Engineer: The target is a STAS domain-containing protein from Alphaproteobacteria, and the starting design is a nanobody. Residues are numbered sequentially along each chain.
Target sequence: MVSVRKEAIVTIEGTLGVKDSKDIGQRLYEALDKHECVTIDVHEQAECSIGIVQIIISAQRTARHLGRELRLADTPSPAFKTILIRAGLLSPDGGARTEEEQFWVSSAAELDRELDGVTS
Starting design: QVKLEESGGGLVQAGRSLRLSCAASEHISDFFIMGWFRQAPGKERESVAVIYIGIDSTSYADSVKGRFTISRDNAKKTLYLQMNSLKPEDTAVYYCAAYKGYYSNRLSWGQGTQVTVSS

Co-folded model of the target and the binder:
Amino acid sequence: MVSVRKEAIVTIEGTLGVKDSKDIGQRLYEALDKHECVTIDVHEQAECSIGIVQIIISAQRTARHLGRELRLADTPSPAFKTILIRAGLLSPDGGARTEEEQFWVSSAAELDRELDGVTS
Amino acid sequence: QVKLEESGGGLVQAGRSLRLSCAASEHISDFFIMGWFRQAPGKERESVAVIYIGIDSTSYADSVKGRFTISRDNAKKTLYLQMNSLKPEDTAVYYCAAYKGYYSNRLSWGQGTQVTVSS
């Protein structure tokens, strides 16, 4: 057990269309409103969908507004990393030098491993 | 960039106490998690004490429970580790770390302060 805060996981799967962005955005808002920490679990097919980056960026803004923690479940696949580089969210070499860039290449599992070994 | 600076380390006799301080460049309320970690020679860095800022919840490694206390002073932007009943096995470099959450999934780390506990 490595976490003592109220957490939720929001899973995004399947190929997303334009209408899915509103529904997913609402799901993320509701999760962030009700939980101290929300983890977004983006399945492979959804990673390459149009709008996924904007959905996650919008969730970051919501998390900041509500004072909530937001994490990604996994590091990006190679295909998603290419999308992030093209969007300017990662350096051209795929590196992450700023805190904003580091968000995209880190995972909830990595943070949890750093915190492992403590209990209430 | 978050900057963290530890202080308060030193050489101390077993059974005595030390208090470590970590000065942050930002308000502590800007972080979701802050904590103390330590690394003894030849060992991997391990978590010692963690505070979840928003819910004011603390967690400790079993090896330090009842002896160490994590706390903070928001006005001074400082995190503390009170270390009582020190043992030689507590000898390590102690690091302060913090996690903001909005823009990073990684801890930001201080440079560390050495604590040496002699028999």
How does the design sit?

Analyst: No experiment stands behind any of this: a model predicts the structures and every effect on binding. In the modelled pose, all three binder loops touch the target. CDR3 does the most: Y99 hydrogen-bonds to the target's E69 and packs on its L111, K100 pairs with the opposite charge of E99, Y103 lies against R64, E99 and E100, and L107 covers L111 and E114. In CDR2, V50 packs on the target's L115 and V118, while Y52 and I55 cover V4 and R5. From CDR1, I33 meets L115 and F32 covers G67, R68 and E69. This design is the first reference.

Engineer: Start in CDR1, where I33 packs on the target's L115. What does I33W do?

Analyst: It ranks worse, so the starting design remains the reference. I33 fills a small greasy contact with L115, and with W33 the model no longer finds a dependable placement. The likely reason is size: tryptophan is much bulkier than isoleucine.

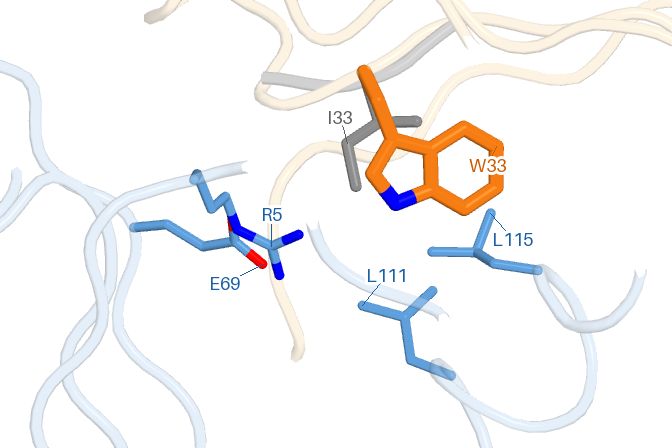
I33W laid onto the earlier pose, old side chain gray, new one orange, and target residues R5, E69, L111 and L115 blue. In every panel, a dashed line is a polar contact in that particular model; the text goes by what most predictions agree on, which may be fewer bonds.

Engineer: The next step joins three mutations, F32Y+S59D+G101N. F32 covers the target's G67, R68 and E69, S59 in CDR2 touches V118 and T119, and G101 in CDR3 only grazes L70. How does the set fare?

Analyst: Worse than the reference, which stays in place. None of the three new side chains gets a reliable position in the prediction. S59D puts a negative charge beside the target's greasy V118, a plausible cost, but the mutations come together and the blame can't be divided.

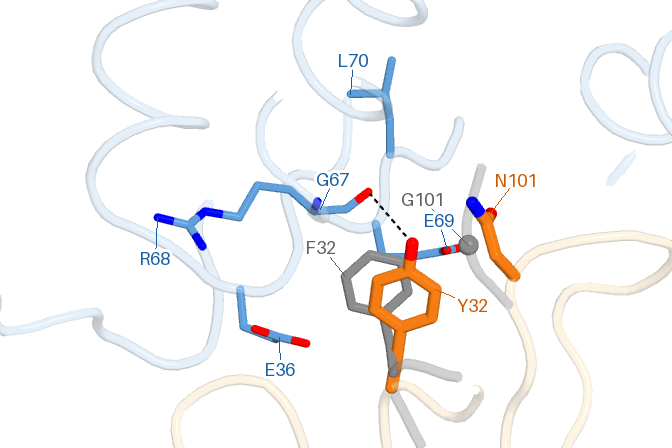
F32Y and G101N, with target residues E36, G67, R68, E69 and L70.

Engineer: Another trio: S29D+Y52N+N105H. S29 in CDR1 has no lasting contact, Y52 in CDR2 packs on the target's V4 and R5, and N105 in CDR3 packs on R71 and S106 and hydrogen-bonds to the backbone of S106. Does it help?

Analyst: No, it ranks worse and is dropped. The model can't place the changed residues with confidence. Y52N gives up an aromatic ring that covers V4 and R5, which may hurt, though nothing here separates it from the other two.

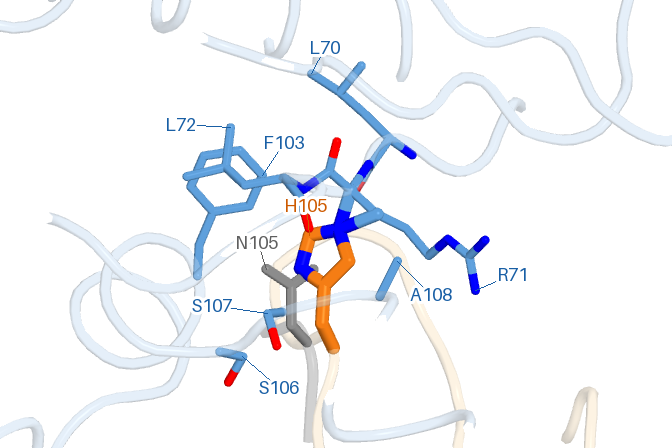
N105H, with target residues L70, R71, L72, F103, S106, S107 and A108.

Engineer: Take S59 alone, then, with S59A. It trims the side chain that touches the target's V118 and T119.

Analyst: This one ranks better and becomes the reference. A59 keeps the contacts with V118 and T119 without the hydroxyl, and a small nonpolar side chain probably suits V118. The gain isn't free of losses: the modelled hydrogen bonds from Y102's backbone to the target's Q60 and from N105 to the backbone of S106 both disappear.

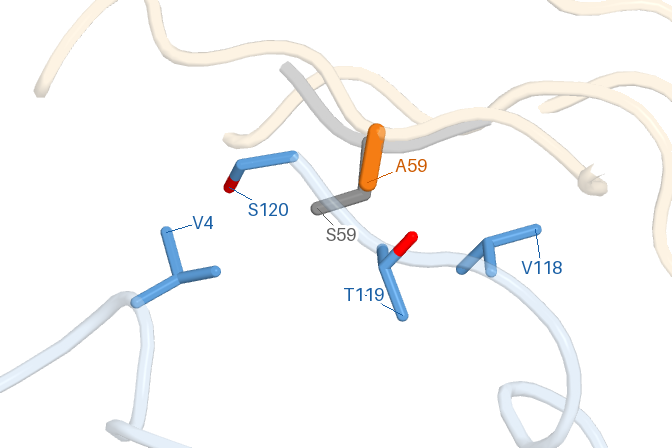
S59A, with target residues V4, V118, T119 and S120.

Engineer: With S59A carried forward, look at F31 in CDR1, which has no steady contact with the target. What about F31N?

Analyst: It ranks better, and the reference now carries S59A+F31N. N31 skims the target's A63, R64, G67 and R68, and polar asparagine is probably more at ease than phenylalanine beside those two arginines. The surroundings shift too: the binder's F37 and Y99 now pack on L115, and S57 hydrogen-bonds to the backbone of V4, while F32 lets go of G67, R68 and E69.

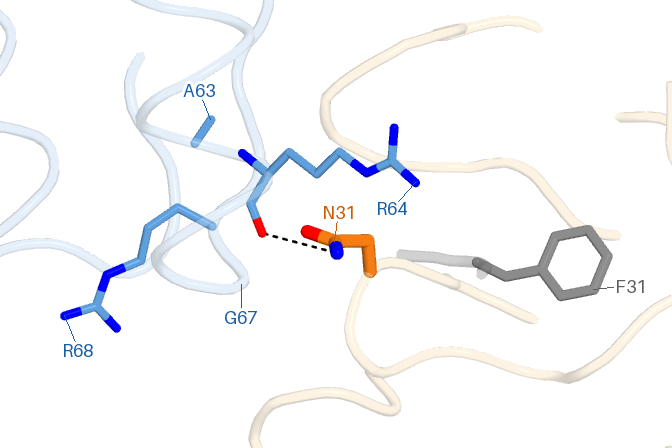
F31N, with the old binder laid onto the new pose and target residues A63, R64, G67 and R68.

Engineer: In CDR3, S104 packs on the target's E99. Does S104G leave enough behind?

Analyst: It ranks far worse, so S104 stays. The mutation removes a small side chain next to E99, and the model loses any trustworthy position for the residue. One modest contact doesn't really account for so large a drop.

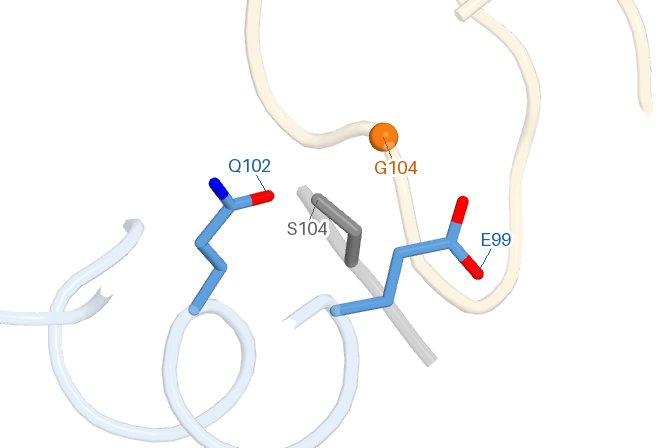
S104G, with target residues E99 and Q102.

Engineer: Its neighbor Y103 packs on the target's E99 and E100 and hydrogen-bonds to E100. Y103F keeps the ring and removes only the hydroxyl. Is the ring enough?

Analyst: Apparently not; the mutation ranks far worse and the reference holds. Phenylalanine can still pack but can't make the hydrogen bond to E100, and that loss beside two acidic residues is the likely cause. The model finds no settled position for F103 on the binder.

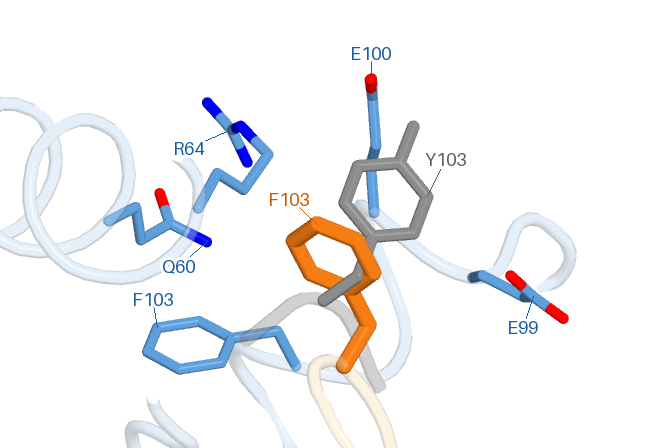
Y103F, with target residues Q60, R64, E99, E100 and F103.

Engineer: If acidic residues sit there, a positive charge might do. What about Y103R?

Analyst: Also far worse, and not kept. Arginine could in principle pair with the target's E99 or E100, yet the prediction gives it no credible placement. Charge alone seems a poor substitute for tyrosine's ring and hydroxyl together.

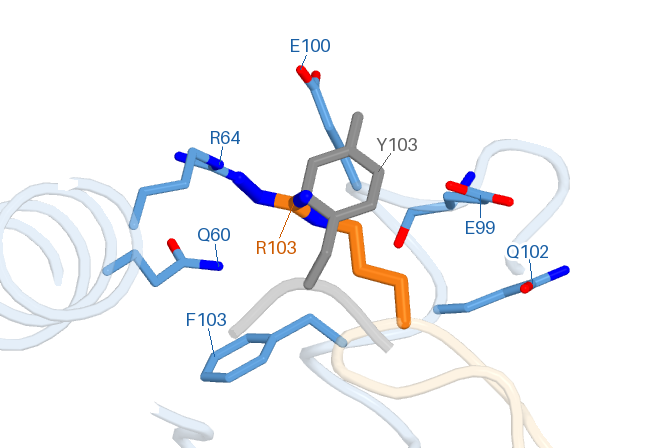
Y103R, with target residues Q60, R64, E99, E100, Q102 and F103.

Engineer: Back to CDR1, where N31 now skims the target's A63, R64, G67 and R68. Would a greasy side chain do better, as in N31I?

Analyst: It ranks worse, so N31 remains. I31 has no steady contact with the target, in line with the idea that this arginine-flanked spot favors a polar residue. F32 regains G67, R68 and E69, but F37 and Y99 lose their packing on L115, and S57 loses its hydrogen bond to V4.

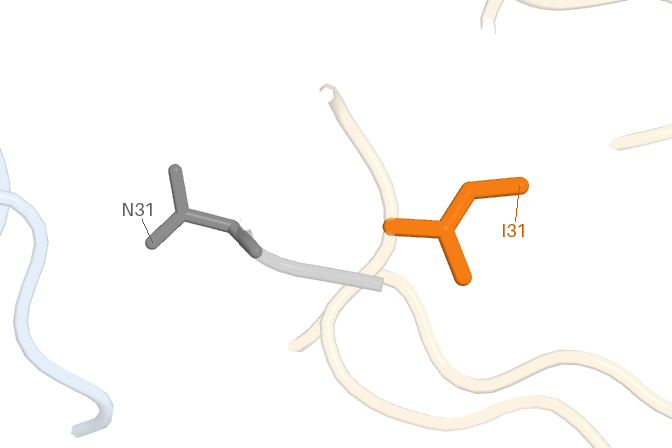
N31I, with the old binder laid onto the new pose; no target residue is close enough to be drawn.

Engineer: N105 in CDR3 packs on the target's R71. What happens with N105G?

Analyst: The design ranks worse and the reference doesn't move. Glycine has no side chain to lay against R71, which probably explains part of the loss; G105 merely skims Q102, S106 and S107. The binder's L107 gains packing on L111, while Y99's contact with L115 and S57's hydrogen bond to V4 go.

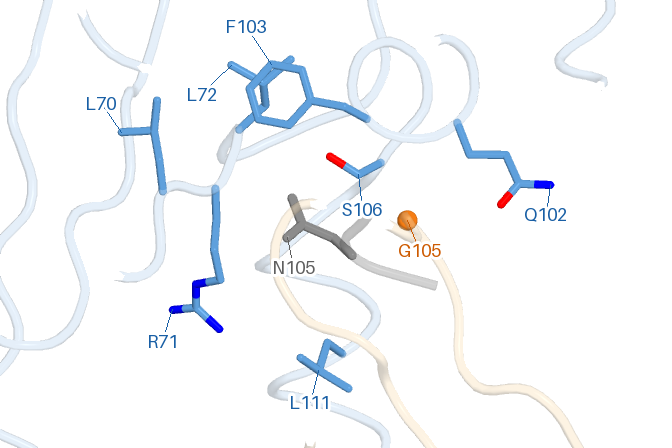
N105G, with target residues L70, R71, L72, Q102, F103, S106 and L111.

Engineer: The next step combines S29D+V50I+S104G. S29 touches nothing steadily, V50 in CDR2 packs on the target's V118, and S104 packs on E99. How does the set rank?

Analyst: Far better, and all three mutations join the reference. I50 reaches both L115 and V118, a fitting result for a slightly larger greasy side chain. G104 gives up E99, and its backbone now hydrogen-bonds with the backbone of L70. D29 still has no steady contact. Elsewhere, the binder's R45 forms a salt bridge with E114, N31 packs on R64 and V2's backbone hydrogen-bonds to E99; F37's packing on L115 and the bonds from S57 to V4 and from Y102 to Q60 are lost. No single mutation can claim the gain, and S104G alone ranks far worse on the previous reference.

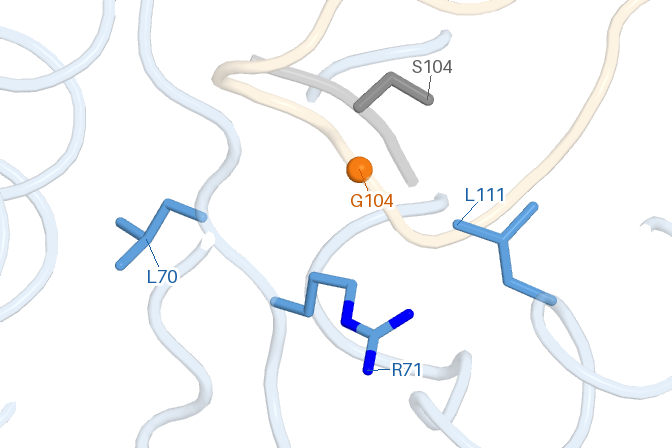
S104G, with the old binder laid onto the new pose and target residues L70, R71 and L111.

Engineer: From this reference, consider I55L+A59S+N105R. I55 packs on the target's R5 and E36, A59 on V118 and T119, and N105 on R71 and S106, with hydrogen bonds to the backbones of L72, F103 and S106.

Analyst: That set ranks far worse and is left out. The three changed residues have no convincing position in the model. N105R brings a positive charge up to the target's R71, so repulsion is a reasonable suspicion, but the step doesn't isolate it.

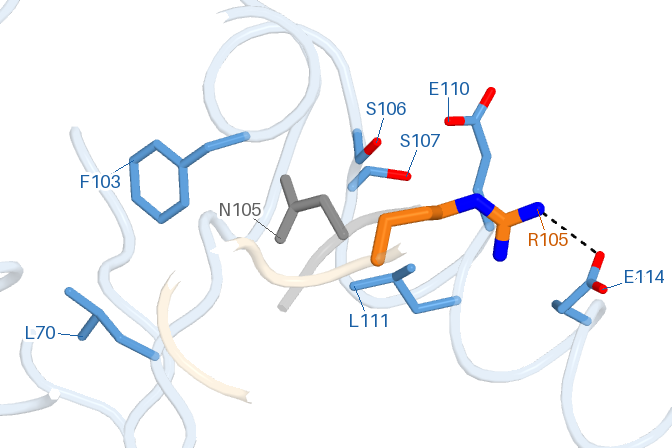
N105R, with target residues L70, F103, S106, S107, E110, L111 and E114.

Engineer: The surroundings of Y103 have changed: it now packs on the target's Q60, E99, E100 and F103. Does Y103R deserve a second look here?

Analyst: It still ranks far worse, and Y103 stays. The opposite charges of E99 and E100 again fail to give arginine a stable predicted placement. Losing the aromatic ring from this contact is the simplest explanation.

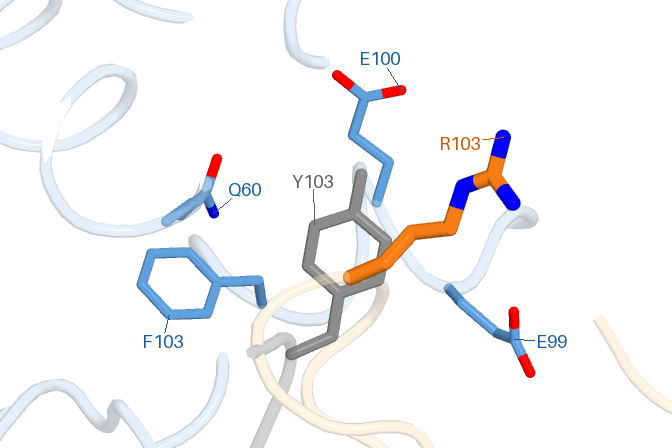
Y103R laid onto the earlier pose, with target residues Q60, E99, E100 and F103.

Engineer: At the end of CDR3, L107 packs on the target's L111 and E114. Could L107H keep the first and add something polar for the second?

Analyst: The prediction says no: far worse, with the reference unchanged. Histidine is more polar than leucine and probably a poorer partner for L111. Its nearness to E114 doesn't rescue it, and the model can't position it reliably.

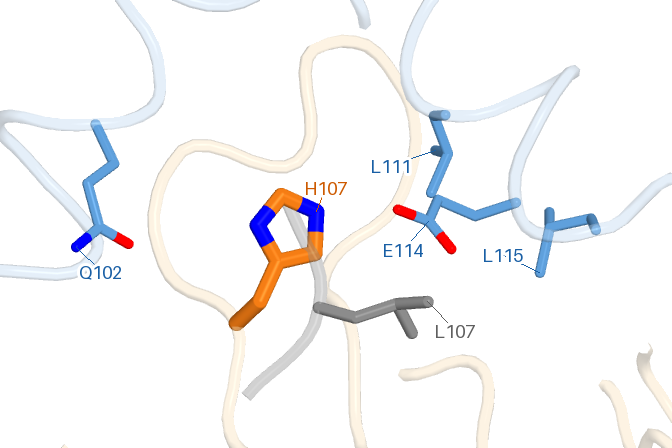
L107H laid onto the earlier pose, with target residues Q102, L111, E114 and L115.

Engineer: Three tyrosines change in Y52F+Y99W+Y102R. Y52 packs on the target's V4 and R5, Y99 hydrogen-bonds to E69 and packs on E69, L111 and L115, and Y102 packs on A63 and R64.

Analyst: Together they rank far worse, so all three tyrosines stay. None of the replacements settles in the model. Y102R sets a positive charge near the target's R64, a likely liability, though the three effects can't be told apart.

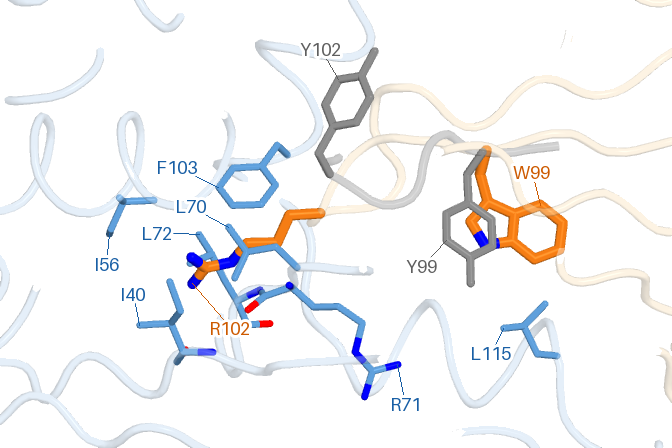
Y102R and Y99W laid onto the earlier pose, with target residues I40, I56, L70, R71, L72, F103 and L115.

Engineer: I33 now packs on the target's E69 rather than L115. Does a small polar residue fit, as in I33S?

Analyst: It ranks far worse and isn't adopted. Serine is much smaller than isoleucine and probably leaves the contact underfilled. No confident position emerges for S33.

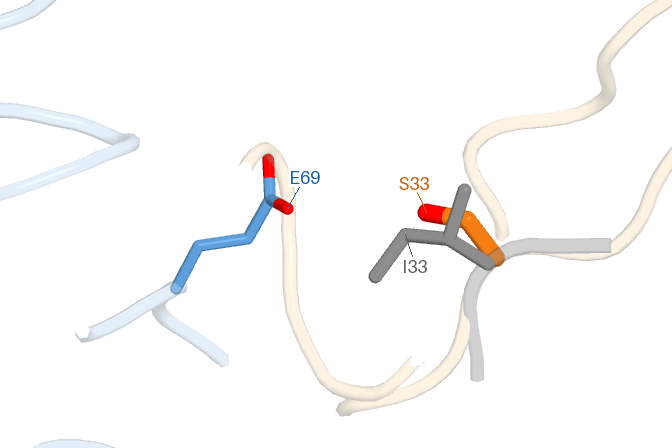
I33S laid onto the earlier pose, with target residue E69.

Engineer: Which design stands at the end?

Analyst: The best is the start plus S29D+F31N+V50I+S59A+S104G, and it is predicted to rank far better than the start.
Final design: QVKLEESGGGLVQAGRSLRLSCAASEHIDDNFIMGWFRQAPGKERESVAIIYIGIDSTAYADSVKGRFTISRDNAKKTLYLQMNSLKPEDTAVYYCAAYKGYYGNRLSWGQGTQVTVSS

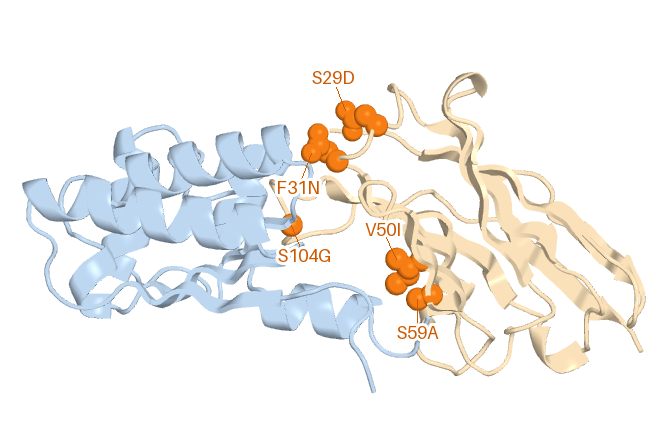
The whole final complex, target pale blue and binder pale orange, with the side chains that differ from the start as orange spheres.

Engineer: What does this target want from a binder?

Analyst: The predictions favor a CDR3 that carries most of the interface. Position 103 wants tyrosine, beside the target's E99 and E100; neither phenylalanine nor arginine replaces it. Position 107 wants a greasy side chain against L111, and histidine fails there. Position 105 favors asparagine over glycine, while histidine and arginine fail only in company, so their own effects stay open. K100 keeps its salt bridge with E99 throughout the final pose, but no step tests it.

Around that loop, position 33 wants a mid-sized greasy residue, since tryptophan and serine both rank worse. Position 31 favors polar asparagine near R64, and position 59 favors small alanine beside V118. Isoleucine at 50 and glycine at 104 belong to a winning set, so their separate worth is unproven, and glycine at 104 depends on its context. Tyrosines 52, 99 and 102 are best kept, with the caution that they change only in groups. The things to avoid are extra bulk at 33, polar swaps at greasy contacts, and trusting charge alone to satisfy the acidic patch.